# Tuning a minibinder against a Mesoplasma Fur family regulator

A tyrosine projecting from a helix is the landmark of this site on a Fur family transcriptional regulator from Mesoplasma, offering both a ring to pack against and a hydroxyl for hydrogen bonds.

Target sequence: MKRHLTEEQQAAYDSIIQVLKDKGIKITKVRESIIEMLLMNEHATTSEIVKSLKDELDNVNTASVYNTLDLLLAEHIVSANTFNGKQICYEIVERNTIHFSCIKCDRVYHIRSDEIEEKSFKDLEKLGDSIGFKMDHFKIECHGTCQSCLLKEHKQERKGAKA

Starting 75-residue minibinder: SSKLERMFEIAYNYMKERGFAEGDIDYLKFMYEKLSKLYEKGSGEERRELEKKFKRFSLRAANNPEVKRELREVN

Co-folded model of the target and the binder:
Amino acid sequence: MKRHLTEEQQAAYDSIIQVLKDKGIKITKVRESIIEMLLMNEHATTSEIVKSLKDELDNVNTASVYNTLDLLLAEHIVSANTFNGKQICYEIVERNTIHFSCIKCDRVYHIRSDEIEEKSFKDLEKLGDSIGFKMDHFKIECHGTCQSCLLKEHKQERKGAKA
Amino acid sequence: SSKLERMFEIAYNYMKERGFAEGDIDYLKFMYEKLSKLYEKGSGEERRELEKKFKRFSLRAANNPEVKRELREVN
Repeated sequence: MKRHLTEEQQAAYDSIIQVLKDKGIKITKVRESIIEMLLMNEHATTSEIVKSLKDELDNVNTASVYNTLDLLLAEHIVSANTFNGKQICYEIVERNTIHFSCIKCDRVYHIRSDEIEEKSFKDLEKLGDSIGFKMDHFKIECHGTCQSCLLKEHKQERKGAKA
Repeated sequence: SSKLERMFEIAYNYMKERGFAEGDIDYLKFMYEKLSKLYEKGSGEERRELEKKFKRFSLRAANNPEVKRELREVN
């Protein structure tokens, strides 16, 4: 593999591989490449994943890509979203990361906060305990309007808006 | 089953209307066809596993609250 992972990405890769091995999941070249690709990119569609793997590997089976993504989803290593409403996007689950999604332009911002994650886990764990629910993990998604879109709304609301 | 067919129709029509990539639409069709066969002659375990995948994929593709609700109500 000629890909260059940063030290942080390599640590995440090694951790993910160990989780899969601990669960008895076979580590194939396709599975390694998908994990590397997702670590190097903020998110990817299935089409982007297949294209990237075909550039690197011979005889990539589209079904094996979907099977791998389903497996990674089931293990909570990967999450899926359709922020633009037209494509399923996959990304590595990053602990302590909050997603801010703009409902106007569909842009997604990622903000990391270990403090919010720790406080939220404790509060949510208490709520889960009250109904006998054992919480393993959670994620936070916020929906609203980004600064760029707010500025556009302000311009359109000005008196004498151009036609 | 009629439930499987209904779920497929909802997800398929949504994805076609929204212009999803053919690879995603083809994968939905693949799962639907395989599930149809498993309902007739397949093992219960393989059928249940594929049914979970089909439902999860359909819900992931339908990023529309009302379509998601419709898919969930079929079940």

That tyrosine, Y66, shared its helix with target D70 and L73, while a target loop containing T82, G85, K86, Q87 and I88 supplied a second surface. Every structure, gain, loss and tie below was computed, not measured. All substitutions were in the binder, each made on the best design so far, called the parent sequence.

## 1. Y14M/F20Y/N63S

Y14M/F20Y/N63S was predicted to bind about as well as the starting design. In helix 1, M14 gave up a marginal contact with target G85. In the binder's loops, Y20 still lay against target K86 and Q87 but not G85, and S63 traded hydrogen bonds with target T82 for packing on G85. The lost contacts were apparently dispensable or offset, and the substitutions were not kept.

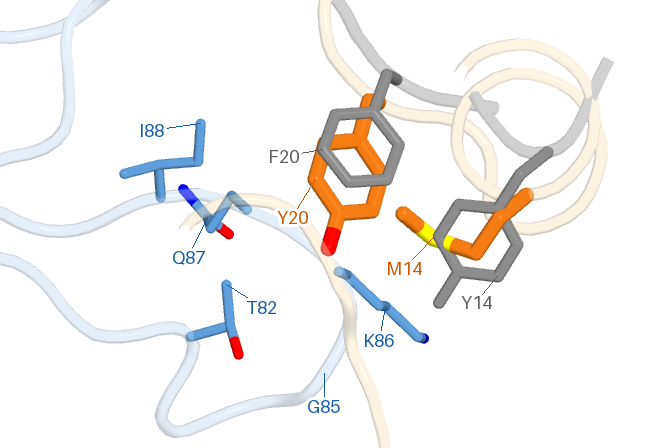
F20Y and Y14M near target G85, K86 and Q87, with old side chains gray, new ones orange and target residues blue. Only one of the repeated predictions is pictured each time, with dashes for its possible hydrogen bonds; the text follows the consensus of the predictions, so the two can differ.

## 2. R60G

R60G, in helix 3, made little difference in silico and was not adopted. Arginine had formed a salt bridge with target D70 and packed against target L73 and A80, whereas glycine only grazed target T82. Binder Y27 also lost its hydrogen bond to D70, but binder R56 took over the salt bridge and binder F20 reached target I88, which may have compensated.

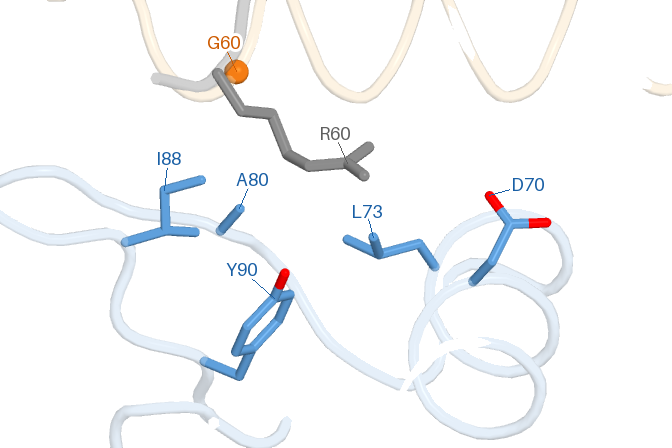
R60G beside target D70, L73 and A80.

## 3. R18E/D24Q/A61Y

The R18E/D24Q/A61Y candidate underperformed the parent sequence in silico. R18 in helix 1 had hydrogen-bonded to the backbone of target G85, D24 in helix 2 had bonded to target Y66, and A61 in helix 3 had rested on target I88. No reliable binding arrangement emerged, so the charge reversal and the added bulk were both only suspects.

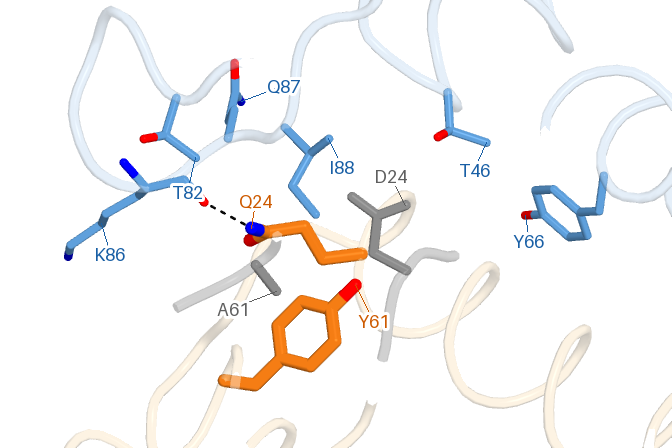
D24Q and A61Y with target T46, Y66, T82 and I88.

## 4. Y14E/D24K/K53L

With Y14E/D24K/K53L, the modelled interface deteriorated. Y14 had been peripheral, but D24 had hydrogen-bonded to target Y66, and K53 in helix 3 had lain against the acidic target D70. Each substitution altered charge, and with the binder's placement uncertain, none could be singled out.

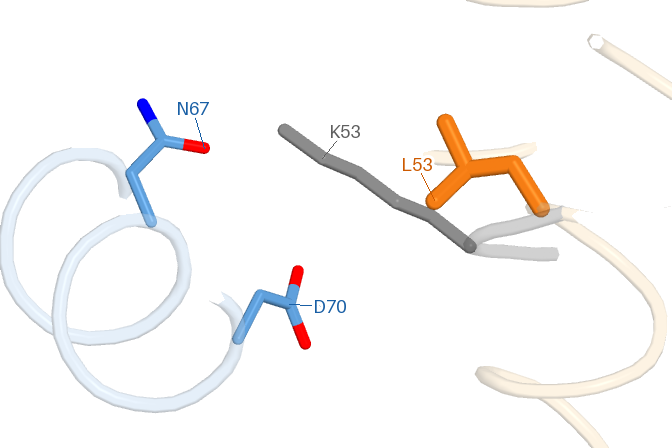
K53L overlaid on the parent's pose, near target N67 and D70.

## 5. D24Y/Y27H

D24Y/Y27H, both in helix 2, was predicted to bind worse. Both original residues had engaged target Y66, and Y27 had also hydrogen-bonded to target D70. The candidate could not be placed with confidence. It was another loss involving D24, although the histidine's share could not be separated.

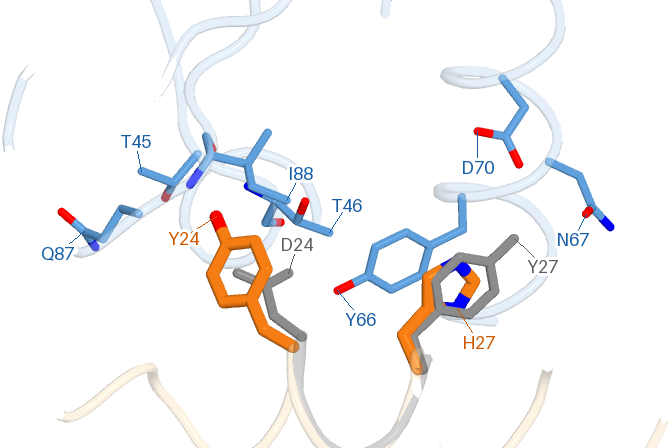
D24Y and Y27H overlaid on the parent's pose, with target T46, Y66 and D70.

## 6. R18D

On its own, R18D underperformed in silico. Arginine had reached the backbone of target G85, and without it the model settled on no dependable pose. Aspartate is much shorter and cannot normally donate a side-chain hydrogen bond, so lost reach or the negative charge may have been responsible. The earlier candidate containing R18E fitted the same reading.

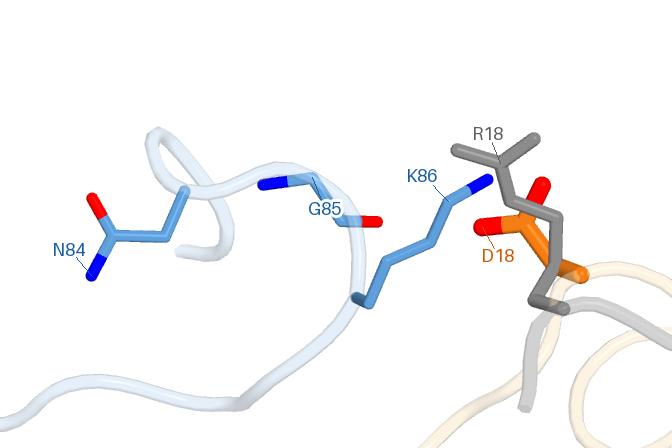
R18D next to target N84, G85 and K86.

## 7. F20Y/R60K/N63Q

The modelled interface deteriorated with F20Y/R60K/N63Q. The original residues had touched the target loop from T82 to Q87, with R60 also pairing with target D70. Each replacement was chemically conservative, yet together they left no trustworthy pose, and so no contacts to explain the loss.

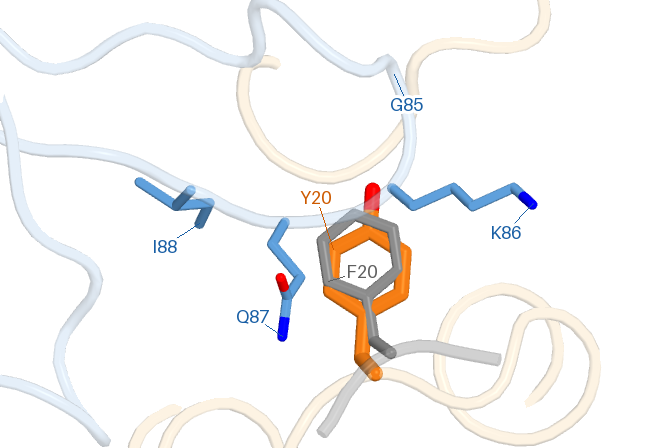
F20Y alongside target G85, K86, Q87 and I88.

## 8. R18L/F20Y/F57K

R18L/F20Y/F57K gave weaker predicted binding. Leucine could not reproduce the side-chain hydrogen bond from R18 to target G85, and lysine put a charge where F57, in helix 3, had covered the hydrophobic target I88. Either could have been costly, but the new geometry was too uncertain to tell.

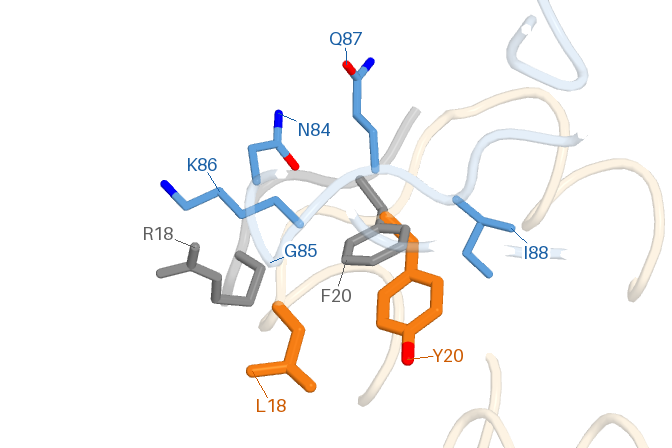
F20Y and R18L near target N84 through I88.

## 9. Y27V

The single substitution Y27V was predicted to bind worse. Tyrosine had packed against target Y66 while hydrogen-bonding to target D70, and the valine candidate found no convincing placement. A short, nonpolar side chain probably could not span those partners, and valine is also a relatively poor helix former.

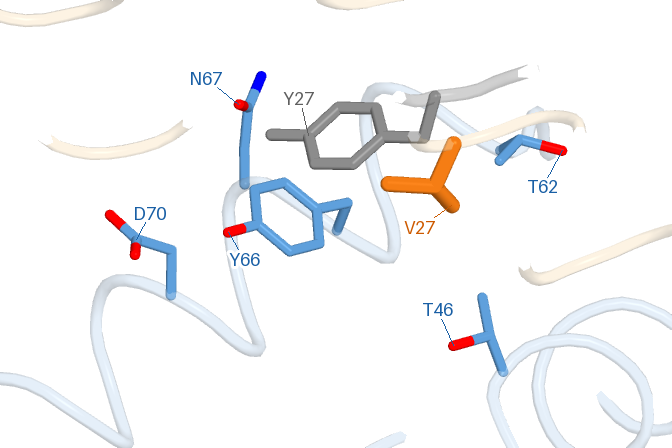
Y27V with target Y66, N67 and D70.

## 10. D24W/K53Q/A61R

D24W/K53Q/A61R underperformed in silico, leaving the starting design as the parent sequence. Large side chains replaced small ones beside target Y66 and I88, and a positive charge disappeared near target D70. Crowding was a plausible cause, though there was no reliable complex in which to check it.

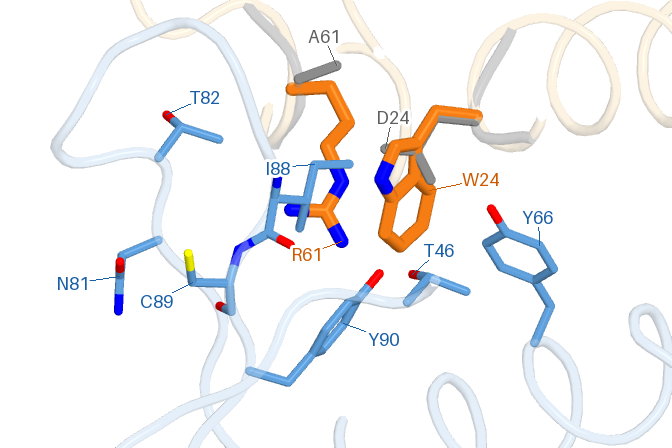
D24W and A61R overlaid on the parent's pose, among target Y66, T82 and I88.

## 11. F20M/Y27H

F20M/Y27H was predicted to bind far better and became the parent sequence. H27 kept tyrosine's contacts with target Y66 and D70, adding packing on target L69 and a hydrogen bond to target Y90. Histidine's compact ring can both donate and accept hydrogen bonds, which may suit this partly polar spot. M20 touched only target K86, where phenylalanine had also met G85 and Q87.

The binder shifted as well. Its A21 formed a backbone-to-backbone hydrogen bond with target K86, and its D24 exchanged a side-chain bond to target Y66 for one to the backbone of target I88, while its N63 lost a bond to target T82. Neither substitution was tested alone, but the presence of Y27H here suggested that D24Y had been the liability in candidate 5.

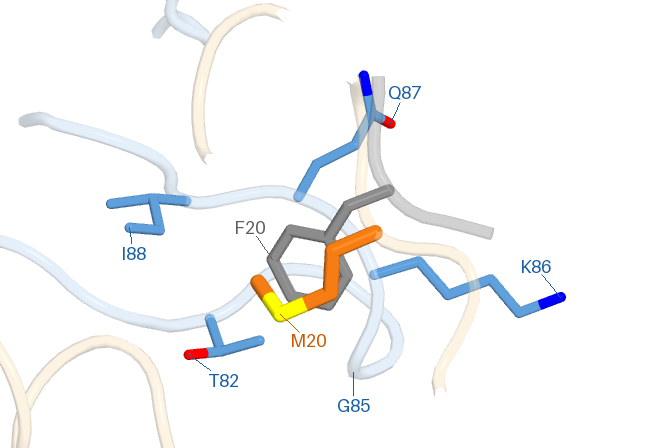
F20M near target T82, K86 and I88.

## 12. R18K/G23I/F54M

Adding R18K/G23I/F54M improved the modelled interface, and all three were carried forward. In helix 2, I23 retained glycine's backbone hydrogen bond to target Y66 and added packing against target T46 and Y66. R18 had bonded to target G85 but sat near the like-charged target K86, whereas K18 bonded to K86 through its own backbone. Position 54, in helix 3, made no lasting target contact before or after. The added packing was a plausible source of the gain, but was not isolated.

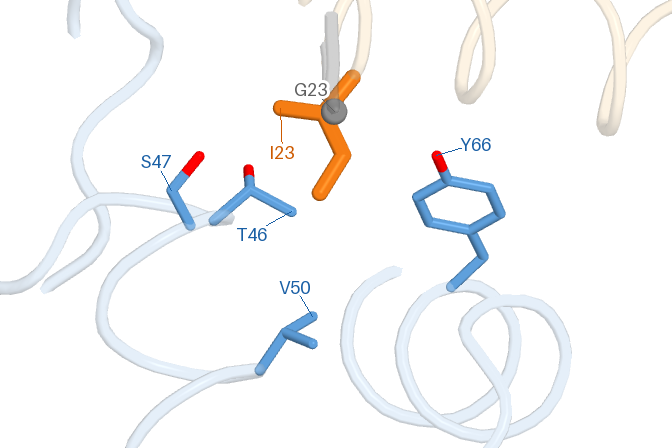
G23I beside target T46, S47, V50 and Y66.

## 13. R60G

Tried again, R60G outperformed the parent sequence in silico and was kept. By now R60 had no salt bridge with target D70 and contacted only target L73. Glycine made a backbone hydrogen bond to target T82, while binder K34 paired with target D70, binder R56 bonded to target H76, and binder F57 packed on target I88. Removing the long side chain probably let the binder settle more favorably. The same substitution had been neutral in candidate 2, so its value depended on the surrounding design.

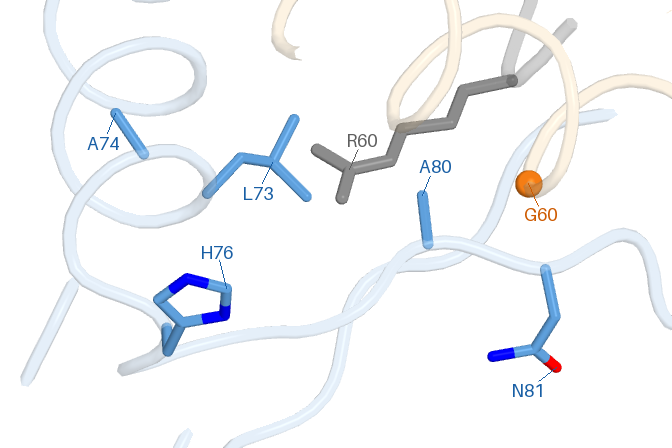
R60G with target L73, H76 and A80.

## 14. I23P/R56Q/F57W

I23P/R56Q/F57W was predicted to bind far worse. P23 kept target T46 and the backbone bond to target Y66, but stopped packing on target T62 and Y66. In helix 3, Q56 lost arginine's hold on target L73 and H76, and W57 left target I88 to merely brush target D70. Binder K18, K34 and G60 also lost their polar links, which new contacts between binder D26 and target Y66 evidently did not offset.

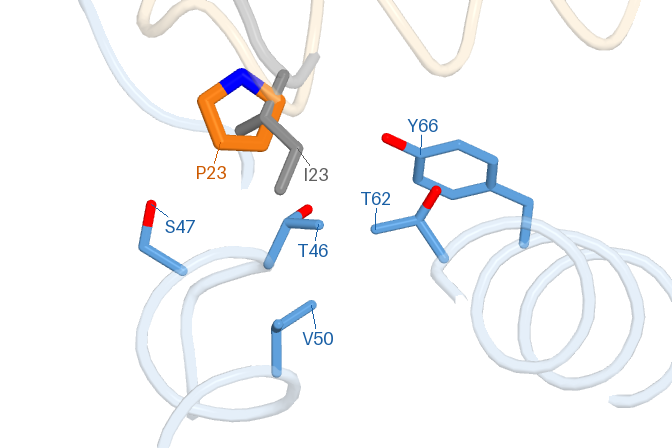
I23P near target T46, T62 and Y66.

## 15. N64L

The modelled interface deteriorated sharply with N64L. This loop asparagine had made no consistent target contact, and leucine gained packing on target T82. However, binder G60 lost its bond to that threonine, binder F57 left target I88, and the salt bridge from binder K34 to target D70 broke. Leucine may have competed for T82 and unseated the neighboring helix.

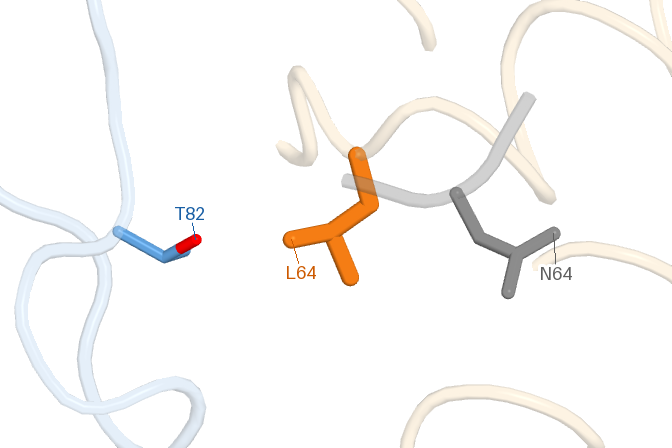
N64L beside target T82, with the parent binder overlaid on the new pose.

## 16. R56Q/G60R

R56Q/G60R underperformed the parent sequence in silico. The restored R60 formed a salt bridge with target D70 and packed on target L73 and A80, but Q56 again lost touch with the target. The binder moved, gaining contacts with target Y66 through D24 and F57 while losing I23's packing there and the backbone bonds from K18 and A21 to target K86. An attractive local salt bridge seemingly did not repay the wider losses.

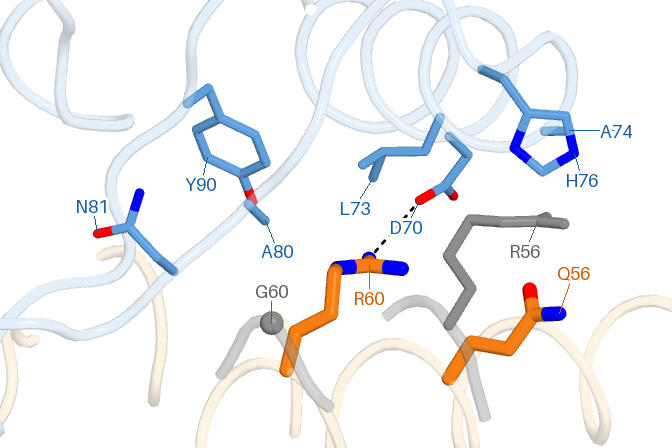
G60R and R56Q among target D70, L73, H76 and A80.

## The final design and what the target wants

Candidate 13 was the best overall, carrying R18K/F20M/G23I/Y27H/F54M/R60G, and was predicted to bind far better than the starting design.

Final sequence: SSKLERMFEIAYNYMKEKGMAEIDIDHLKFMYEKLSKLYEKGSGEERRELEKKMKRFSLGAANNPEVKRELREVN

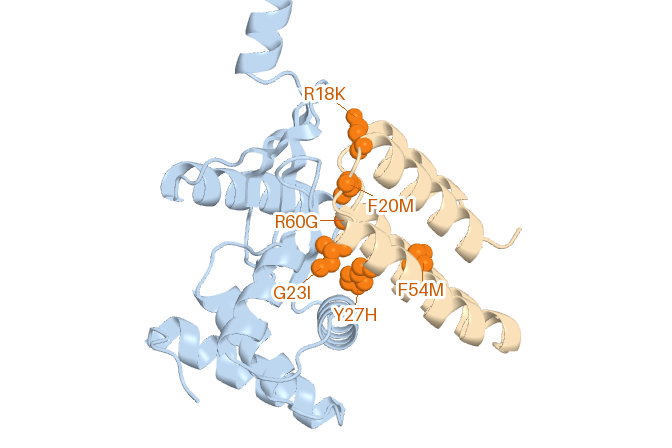
The final complex, with the target pale blue, the binder pale orange and side chains that differ from the start as orange spheres.

On binder helix 2, the predictions favored hydrophobic cover around target Y66, supplied by I23 and F30, and a hydrogen-bonding ring at 27, where histidine reached target D70 and Y90. Binder K34 added a complementary charge for D70. The small, acidic binder D24 bonded to target T46 and I88, and every candidate replacing it fared worse, though always with other substitutions present.

Along the target loop, the favored design used backbone hydrogen bonds from binder K18 and A21 to target K86, and from binder G60 and A61 to target T82, with nonpolar packing from binder M20, F57 and A61. In this pose, the predictions preferred glycine at 60, and the best design kept arginine at 56 against target L73 and H76.

They argued against aspartate at 18, valine at 27 and leucine at 64, each unfavorable on its own. More broadly, they favored engaging the target's helix and loop together over gaining a local contact that disturbed the rest.